# Substitutions in a minibinder against a FabA/FabZ dehydratase

The target is a FabA/FabZ beta-hydroxyacyl-(acyl-carrier-protein) dehydratase from Hallella multisaccharivorax: MMNILKNLLYKIDSNEASHDNTIFHIALIKDSWIYRAHFPGNPVTPGVCIVQTALELLEQIINCELEITEVKDIRFLHILSPVACPKVDFVFTTIINTGGDISTMVNVMKNNTTFAQLSFTARNIPNKEAK

The starting design is a 78-residue minibinder: DEVTAEATRLSDGKFHVRVRFKNPDEDSYIELRFIVNLKNASGLRKALEEGKSPKEIVKQLIESFFNPGSPFEFRLRN

Folding the sequences together gives this model.
Amino acid sequence: MMNILKNLLYKIDSNEASHDNTIFHIALIKDSWIYRAHFPGNPVTPGVCIVQTALELLEQIINCELEITEVKDIRFLHILSPVACPKVDFVFTTIINTGGDISTMVNVMKNNTTFAQLSFTARNIPNKEAK
Amino acid sequence: DEVTAEATRLSDGKFHVRVRFKNPDEDSYIELRFIVNLKNASGLRKALEEGKSPKEIVKQLIESFFNPGSPFEFRLRN
Repeated sequence: MMNILKNLLYKIDSNEASHDNTIFHIALIKDSWIYRAHFPGNPVTPGVCIVQTALELLEQIINCELEITEVKDIRFLHILSPVACPKVDFVFTTIINTGGDISTMVNVMKNNTTFAQLSFTARNIPNKEAK
Repeated sequence: DEVTAEATRLSDGKFHVRVRFKNPDEDSYIELRFIVNLKNASGLRKALEEGKSPKEIVKQLIESFFNPGSPFEFRLRN
């Protein structure tokens, strides 16, 4: 699996699954060079990194390499600071797999604060898995 | 120290977006890639209905991925 941000921007503390949801409990890495490159002195998690993190977590759920084929809806509601909020949850509320096309909805949240709401589709990269 | 974003037109309303974060500690970078469809994007549908150009809307979408005042370079490719 291609993990661009895992262990660079975030670590997975734990995950849990229920009938309706899969939840990842994430620790943000405040000392990551990505924060220095993006907004030195006032680290803020870039929205594109939130999307990429969601993709990498979805790859872990599906257990295959995925690529985003469409970002359907993105809402960044509150700034996610690794200093102010070092722990955050990625809640996958919908995962629909139709012939290798995976659609999902993700809430990025902590303690009744929703930082982002994401809706995107991704597809399986099966030729790497076949070989 | 540099963040860049490039959008390449794929089809009507679809763009391939590439965002690079240059590692300030060494000569390397990471690149994040995704496809956006402006016709379906919530929060941007109103801008389309108001008649803004796709270029303006793609720039606005990419800007929404960053906090206000965040430095990044933007390039739209054919």

The site on the target combines a largely nonpolar patch around Trp33, Ile34, Val48 and Cys49, a loop carrying His38 and Phe39, and a strand running from Ile68 to Lys72. The binder sets Phe21, Ile30, Leu32 and Phe34 against the patch and adjoining strand, and its Ile35 forms a backbone hydrogen bond with target Val71. All structures and outcomes below are computed predictions, plausible but untested by experiment.

## Round 1

With arginine in place of Ile35 and alanine in place of Phe66, the binder is predicted to bind much more weakly than the starting design. Arg35 gains a salt bridge to target Glu67, but its backbone bond shifts from target Val71 to Ile68. Ala66 loses the ring's packing on target His38 and Val48. Either change could be responsible.

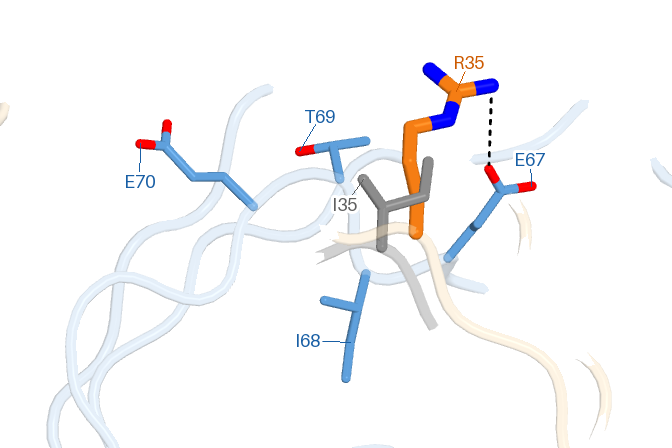
Arginine in place of Ile35 near target Glu67, Ile68 and Thr69, with the old side chain gray, the new one orange and target residues blue. Only one of the repeated predictions is pictured each time, with dashes for its possible hydrogen bonds; the description keeps to bonds found in a majority of the models.

## Round 2

Glutamate in place of Leu32 and leucine in place of Phe34 give much weaker predicted binding. The model finds no reliable placement for the binder. Leu32 lies against target Val48, Cys49 and Gln52, where burying a charge is probably costly, although the smaller side chain at 34 may also contribute.

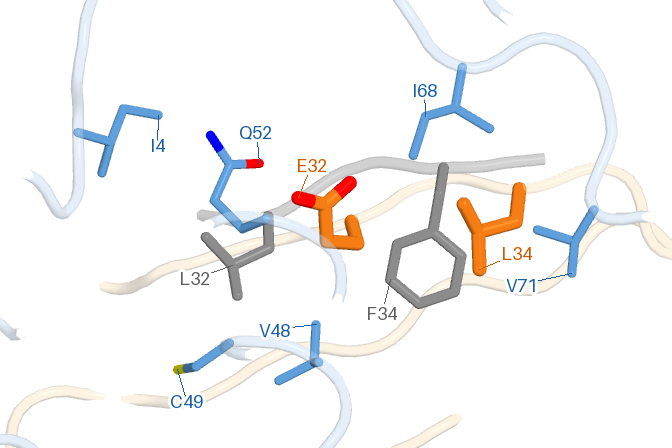
Glutamate in place of Leu32 and leucine in place of Phe34, with target Val48, Cys49, Gln52 and Val71.

## Round 3

Aspartate in place of Asn40, with tyrosine in place of Phe66, is predicted to weaken binding. Asp40 gives up the hydrogen bond to target Glu70, whose negative charge it shares. Tyr66 hydrogen-bonds to target His38 and rests on Pro46, but leaves Val48.

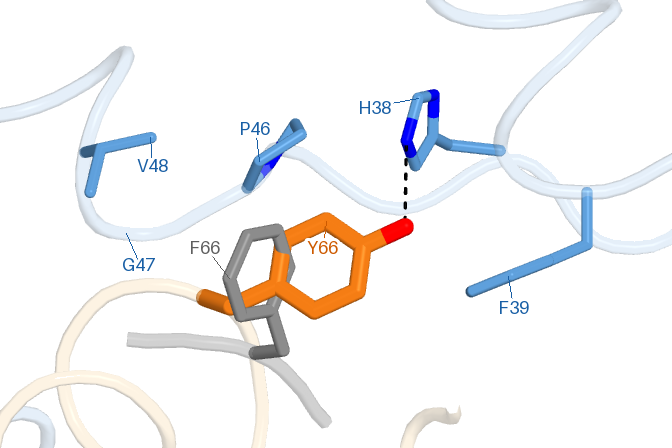
Tyrosine in place of Phe66, with target His38, Pro46 and Val48.

## Round 4

A variant with alanine in place of Leu32 and leucine in place of Pro71 is predicted to bind far more weakly. Again the binder's position is uncertain. Since its Pro71 has no stable target contact in the starting design, the likelier cause is the loss of nonpolar bulk at 32, though the proline may shape its loop.

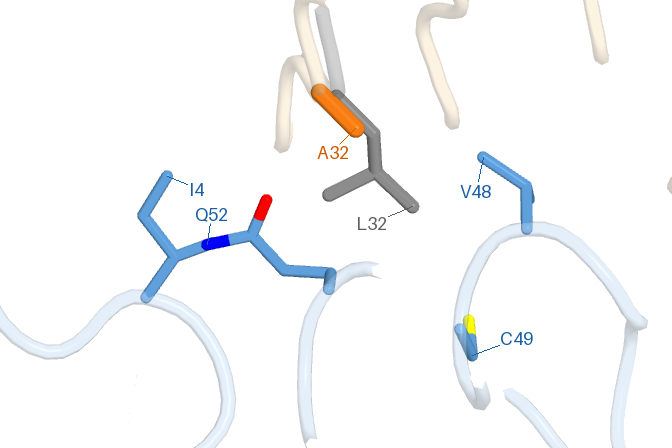
Alanine in place of Leu32, with target Val48, Cys49 and Gln52.

## Round 5

Given leucine in place of Val3 and tyrosine in place of Phe34, the binder is expected to bind more weakly. Position 3 only grazes the target either way. Tyr34 keeps target Val48 and Ile68 but loses Val71, suggesting that a hydroxyl fits poorly among these nonpolar side chains.

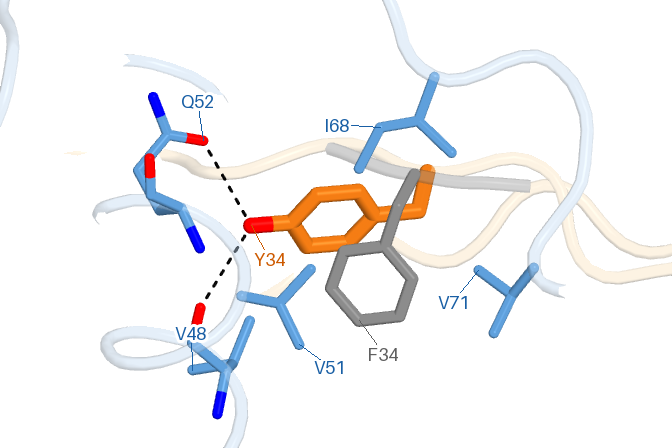
Tyrosine in place of Phe34, with target Val48, Ile68 and Val71.

## Round 6

Tyrosine in place of Phe65 and valine in place of Ser70 yield a design predicted to bind more tightly. Tyr65, in the second helix, adds a backbone hydrogen bond to target Val48 and exchanges packing on Phe76 for Val71. Whereas Ser70 merely brushes target His38, Val70 packs against Phe39, plausibly covering more nonpolar surface. Both substitutions are carried forward.

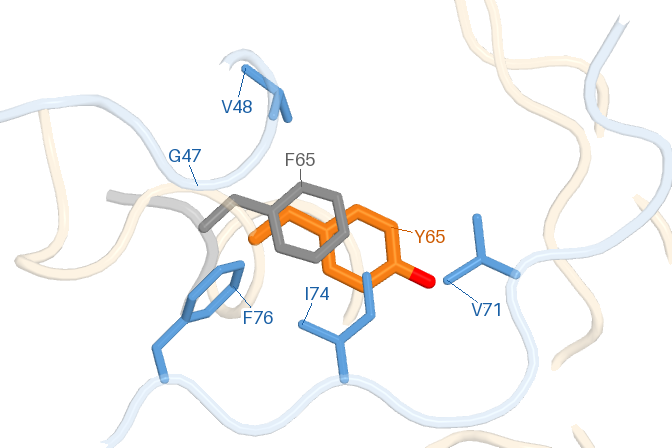
Tyrosine in place of Phe65, with target Gly47, Val48, Val71 and Ile74.

## Round 7

Leucine in place of Tyr65 and tyrosine in place of Val70 are predicted to tighten binding further. Leu65 touches less of the target, but retains the backbone bond to its Val48 and packing on its Val71. The ring of Tyr70 spans target His38, Phe39 and Pro46, and the neighbouring binder Pro71 now meets His38. This broader coverage may explain the gain, though neither substitution is tested alone. The variant becomes the best design so far and the basis for what follows.

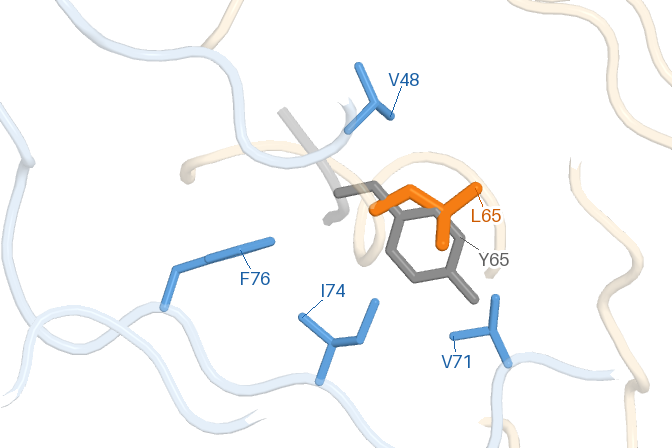
Leucine in place of Tyr65, with target Val48, Val71 and Ile74.

## Round 8

With glutamate in place of both Asp25 and Lys39, predicted binding is essentially unchanged. Glu25 preserves the salt bridge to target Arg36. Glu39 turns a salt bridge with target Glu70 into a meeting of like charges, so that pairing seems to matter little. Neither substitution is kept.

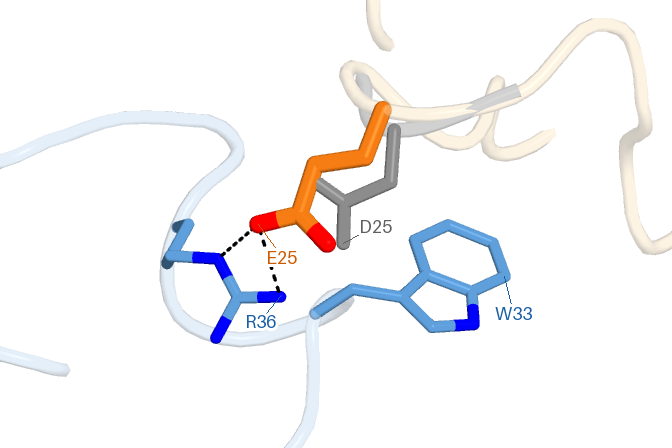
Glutamate in place of Asp25, with target Trp33 and Arg36.

## Round 9

Alanine in place of Pro24 and leucine in place of Ile30 leave the binder predicted to bind much more weakly. Ala24 loses the proline's contact with target Trp33. Leu30 still meets target Ile4, Trp33 and Ile34, but trades Leu8 for Leu5. Binder Phe21, Leu32 and Phe34 also shed contacts, suggesting a wider disturbance of the packing.

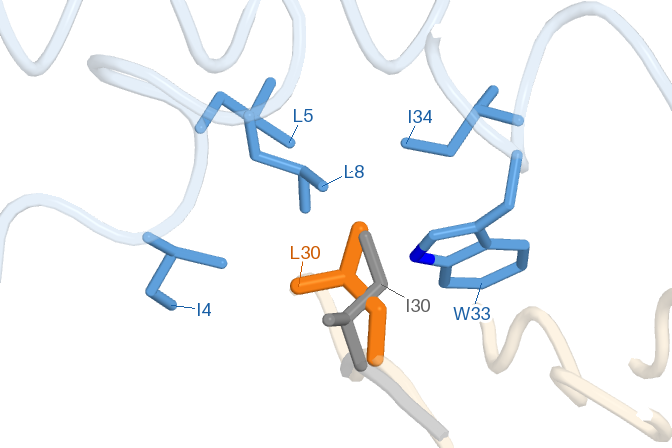
Leucine in place of Ile30, with target Ile4, Leu5, Leu8, Trp33 and Ile34.

## Round 10

Leucine in place of both Ala41 and Phe66 sharply weakens predicted binding. Leu41 reaches target Val71, Lys72 and Asp73, while Leu66 moves from target Val48 to His38. Every replacement tried at 66 gives up Val48, which hints that this contact matters more than those gained.

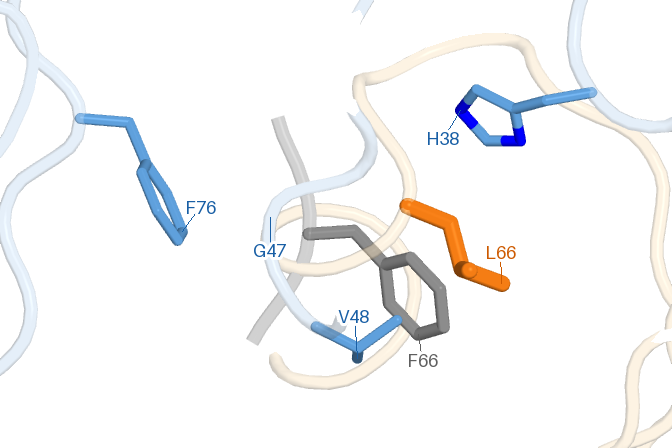
Leucine in place of Phe66, with target His38, Gly47 and Val48.

## Round 11

When leucine stands in place of Phe34 and serine in place of Asn40, the design is predicted to bind far more weakly. Phe34 fills the space among target Val48, Val51, Ile68 and Val71, whereas the smaller leucine makes only glancing contact. Ser40 loses both the hydrogen bond to target Glu70 and the packing on Lys72, probably for lack of reach.

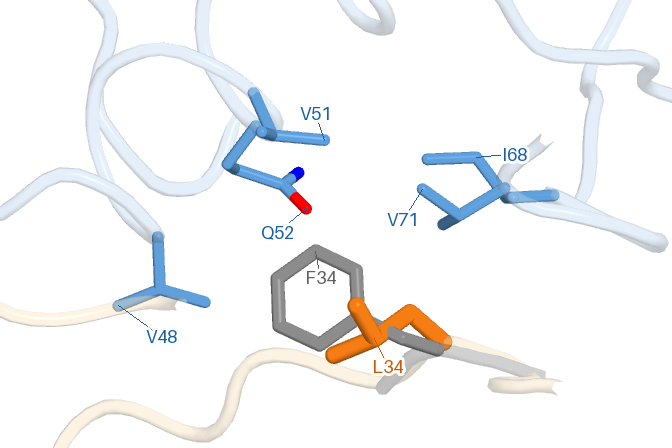
Leucine in place of Phe34, with target Val48, Val51, Ile68 and Val71.

## Round 12

Threonine in place of Asn23 and tryptophan in place of Tyr70 bring a large drop in predicted affinity. Thr23 stays on target Trp33. Trp70 holds target His38 and Pro46 but swaps Phe39 for Ala37, and binder Val19 and Phe21 lose contacts. The larger ring may push the binder out of position.

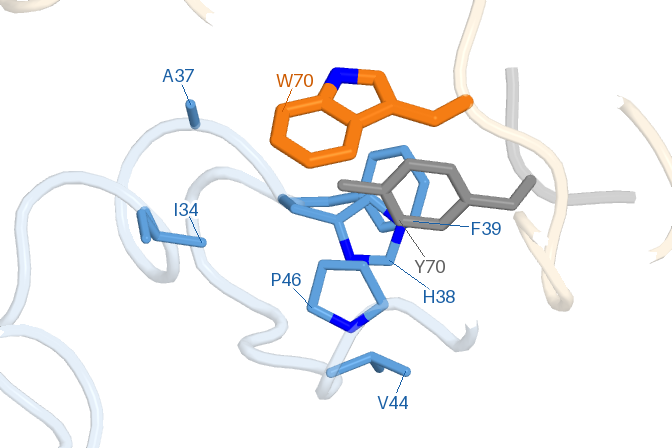
Tryptophan in place of Tyr70, with target Ala37, His38, Phe39 and Pro46.

## Round 13

With phenylalanine in place of Val19 and tyrosine in place of Lys39, binding is modelled as much weaker. Phe19 still touches target Val48, but the backbone bond of binder Ile35 slips from target Val71 to Ile68. Tyr39 loses the salt bridge to target Glu70. As that loss is tolerated in round 8, crowding at 19 is the likelier explanation.

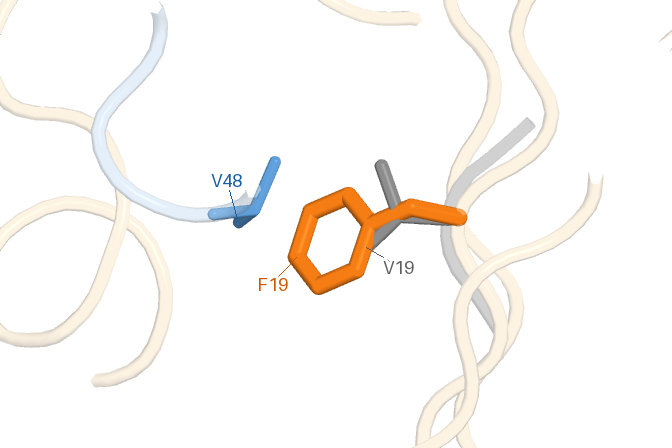
Phenylalanine in place of Val19, with target Val48.

## Round 14

A binder with isoleucine in place of Glu2 and threonine in place of Pro71 is expected to bind much more weakly. Ile2 rests on target Ala37, as the glutamate does. Thr71 loses the proline's packing on target His38 and Phe39, and may also loosen the loop that presents binder Tyr70.

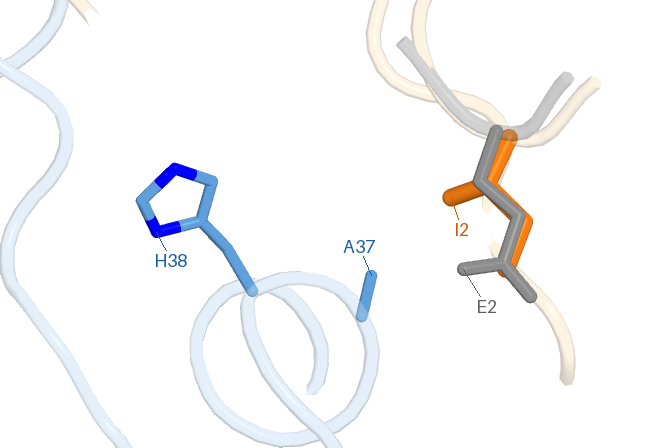
Isoleucine in place of Glu2, with target Ala37 and His38.

## Round 15

Phenylalanine in place of Asp25 and isoleucine in place of Ser64 are predicted to weaken binding greatly. Phe25 packs on target Trp33 and Arg36 but cannot form the salt bridge that aspartate and glutamate both make. Position 64 remains marginal to the interface, so the lost charge pair is a plausible cause, though an effect on the helix is possible.

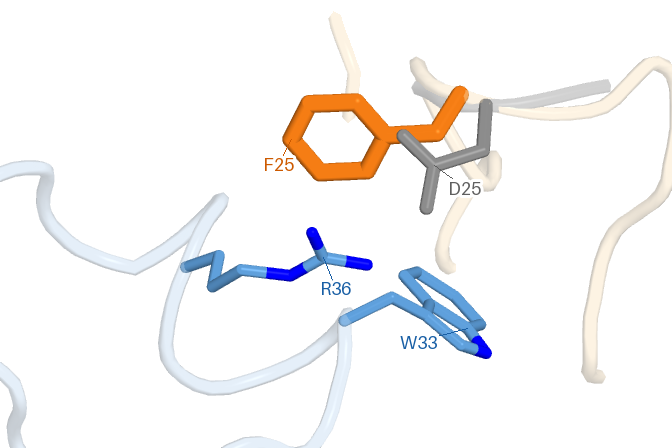
Phenylalanine in place of Asp25, with target Trp33 and Arg36.

## Round 16

Asparagine in place of Asp1, together with tryptophan in place of Phe34, lowers predicted affinity. Asn1 hardly meets the target. Trp34 gains a hydrogen bond to target Gln52 but loses Val71, and the backbone bond of binder Ile35 again shifts to target Ile68. The bulkier ring appears to displace the strand.

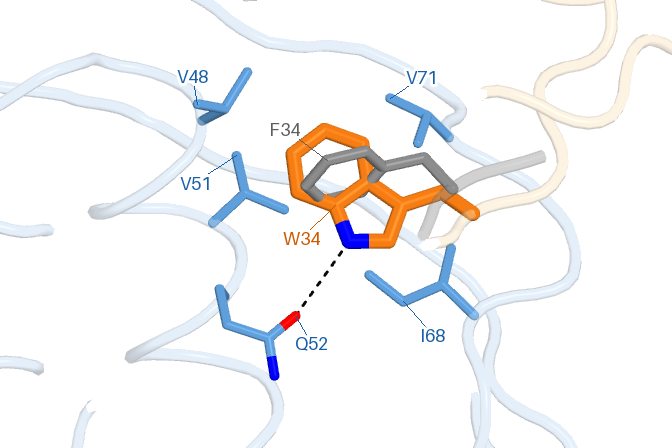
Tryptophan in place of Phe34, with target Val48, Val51, Gln52, Ile68 and Val71.

## Round 17

With arginine in place of Pro24 and isoleucine in place of Val36, the design is predicted to bind far more weakly. Ile36, like valine, only skims target Val71. Arg24 loses the contact with target Trp33, as alanine does in round 9, suggesting that proline's packing or rigidity matters here.

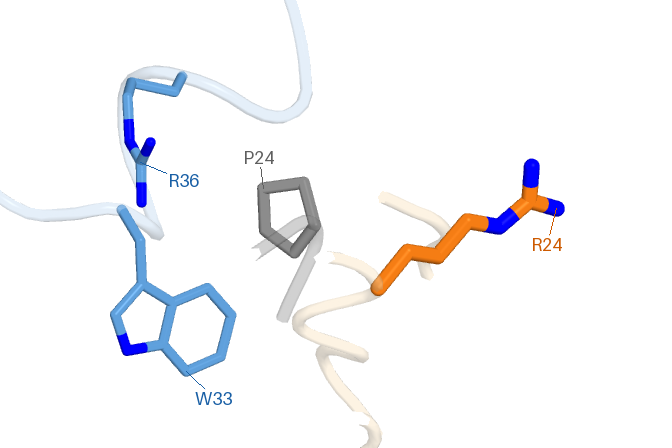
Arginine in place of Pro24, with target Trp33 and Arg36.

## What the target favors

The best design overall comes from round 7, with leucine in place of the original Phe65 and tyrosine in place of Ser70. It is predicted to bind much more tightly than the starting design, through a confidently modelled interface.

Final sequence: DEVTAEATRLSDGKFHVRVRFKNPDEDSYIELRFIVNLKNASGLRKALEEGKSPKEIVKQLIESLFNPGYPFEFRLRN

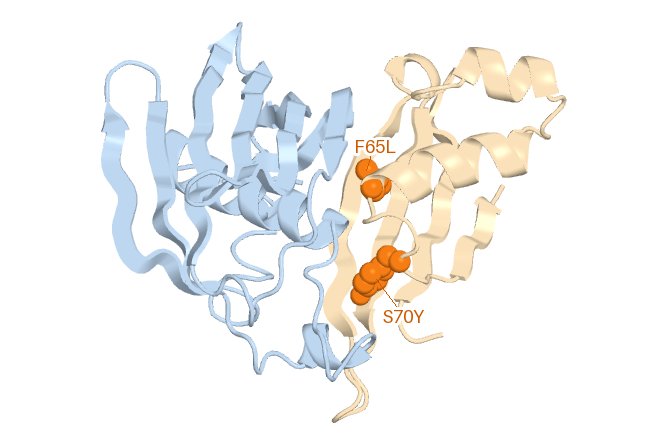
The final complex, with the target pale blue, the binder pale orange and the side chains that differ from the start as orange spheres.

Because substitutions come in pairs, preferences at single positions are inferences. The predictions favor a closely fitted nonpolar core: binder Val19, Phe21, Leu32, Phe34 and Phe66 around target Val48, with Ile30 and Pro24 against target Trp33. They also favor Leu65 on target Val71, and Tyr70 and Pro71 over target His38 and Phe39. At the edges, they favor an acid at binder position 25 facing target Arg36, asparagine at 40 facing target Glu70, and an intact backbone bond from binder Ile35 to target Val71.

The predictions argue against a charged or tiny residue at 32, a smaller, larger or hydroxyl-bearing side chain at 34, extra bulk at 19 or beyond tyrosine at 70, and replacing Pro24 or Phe66. New peripheral contacts do not appear to make up for disturbed packing in the core.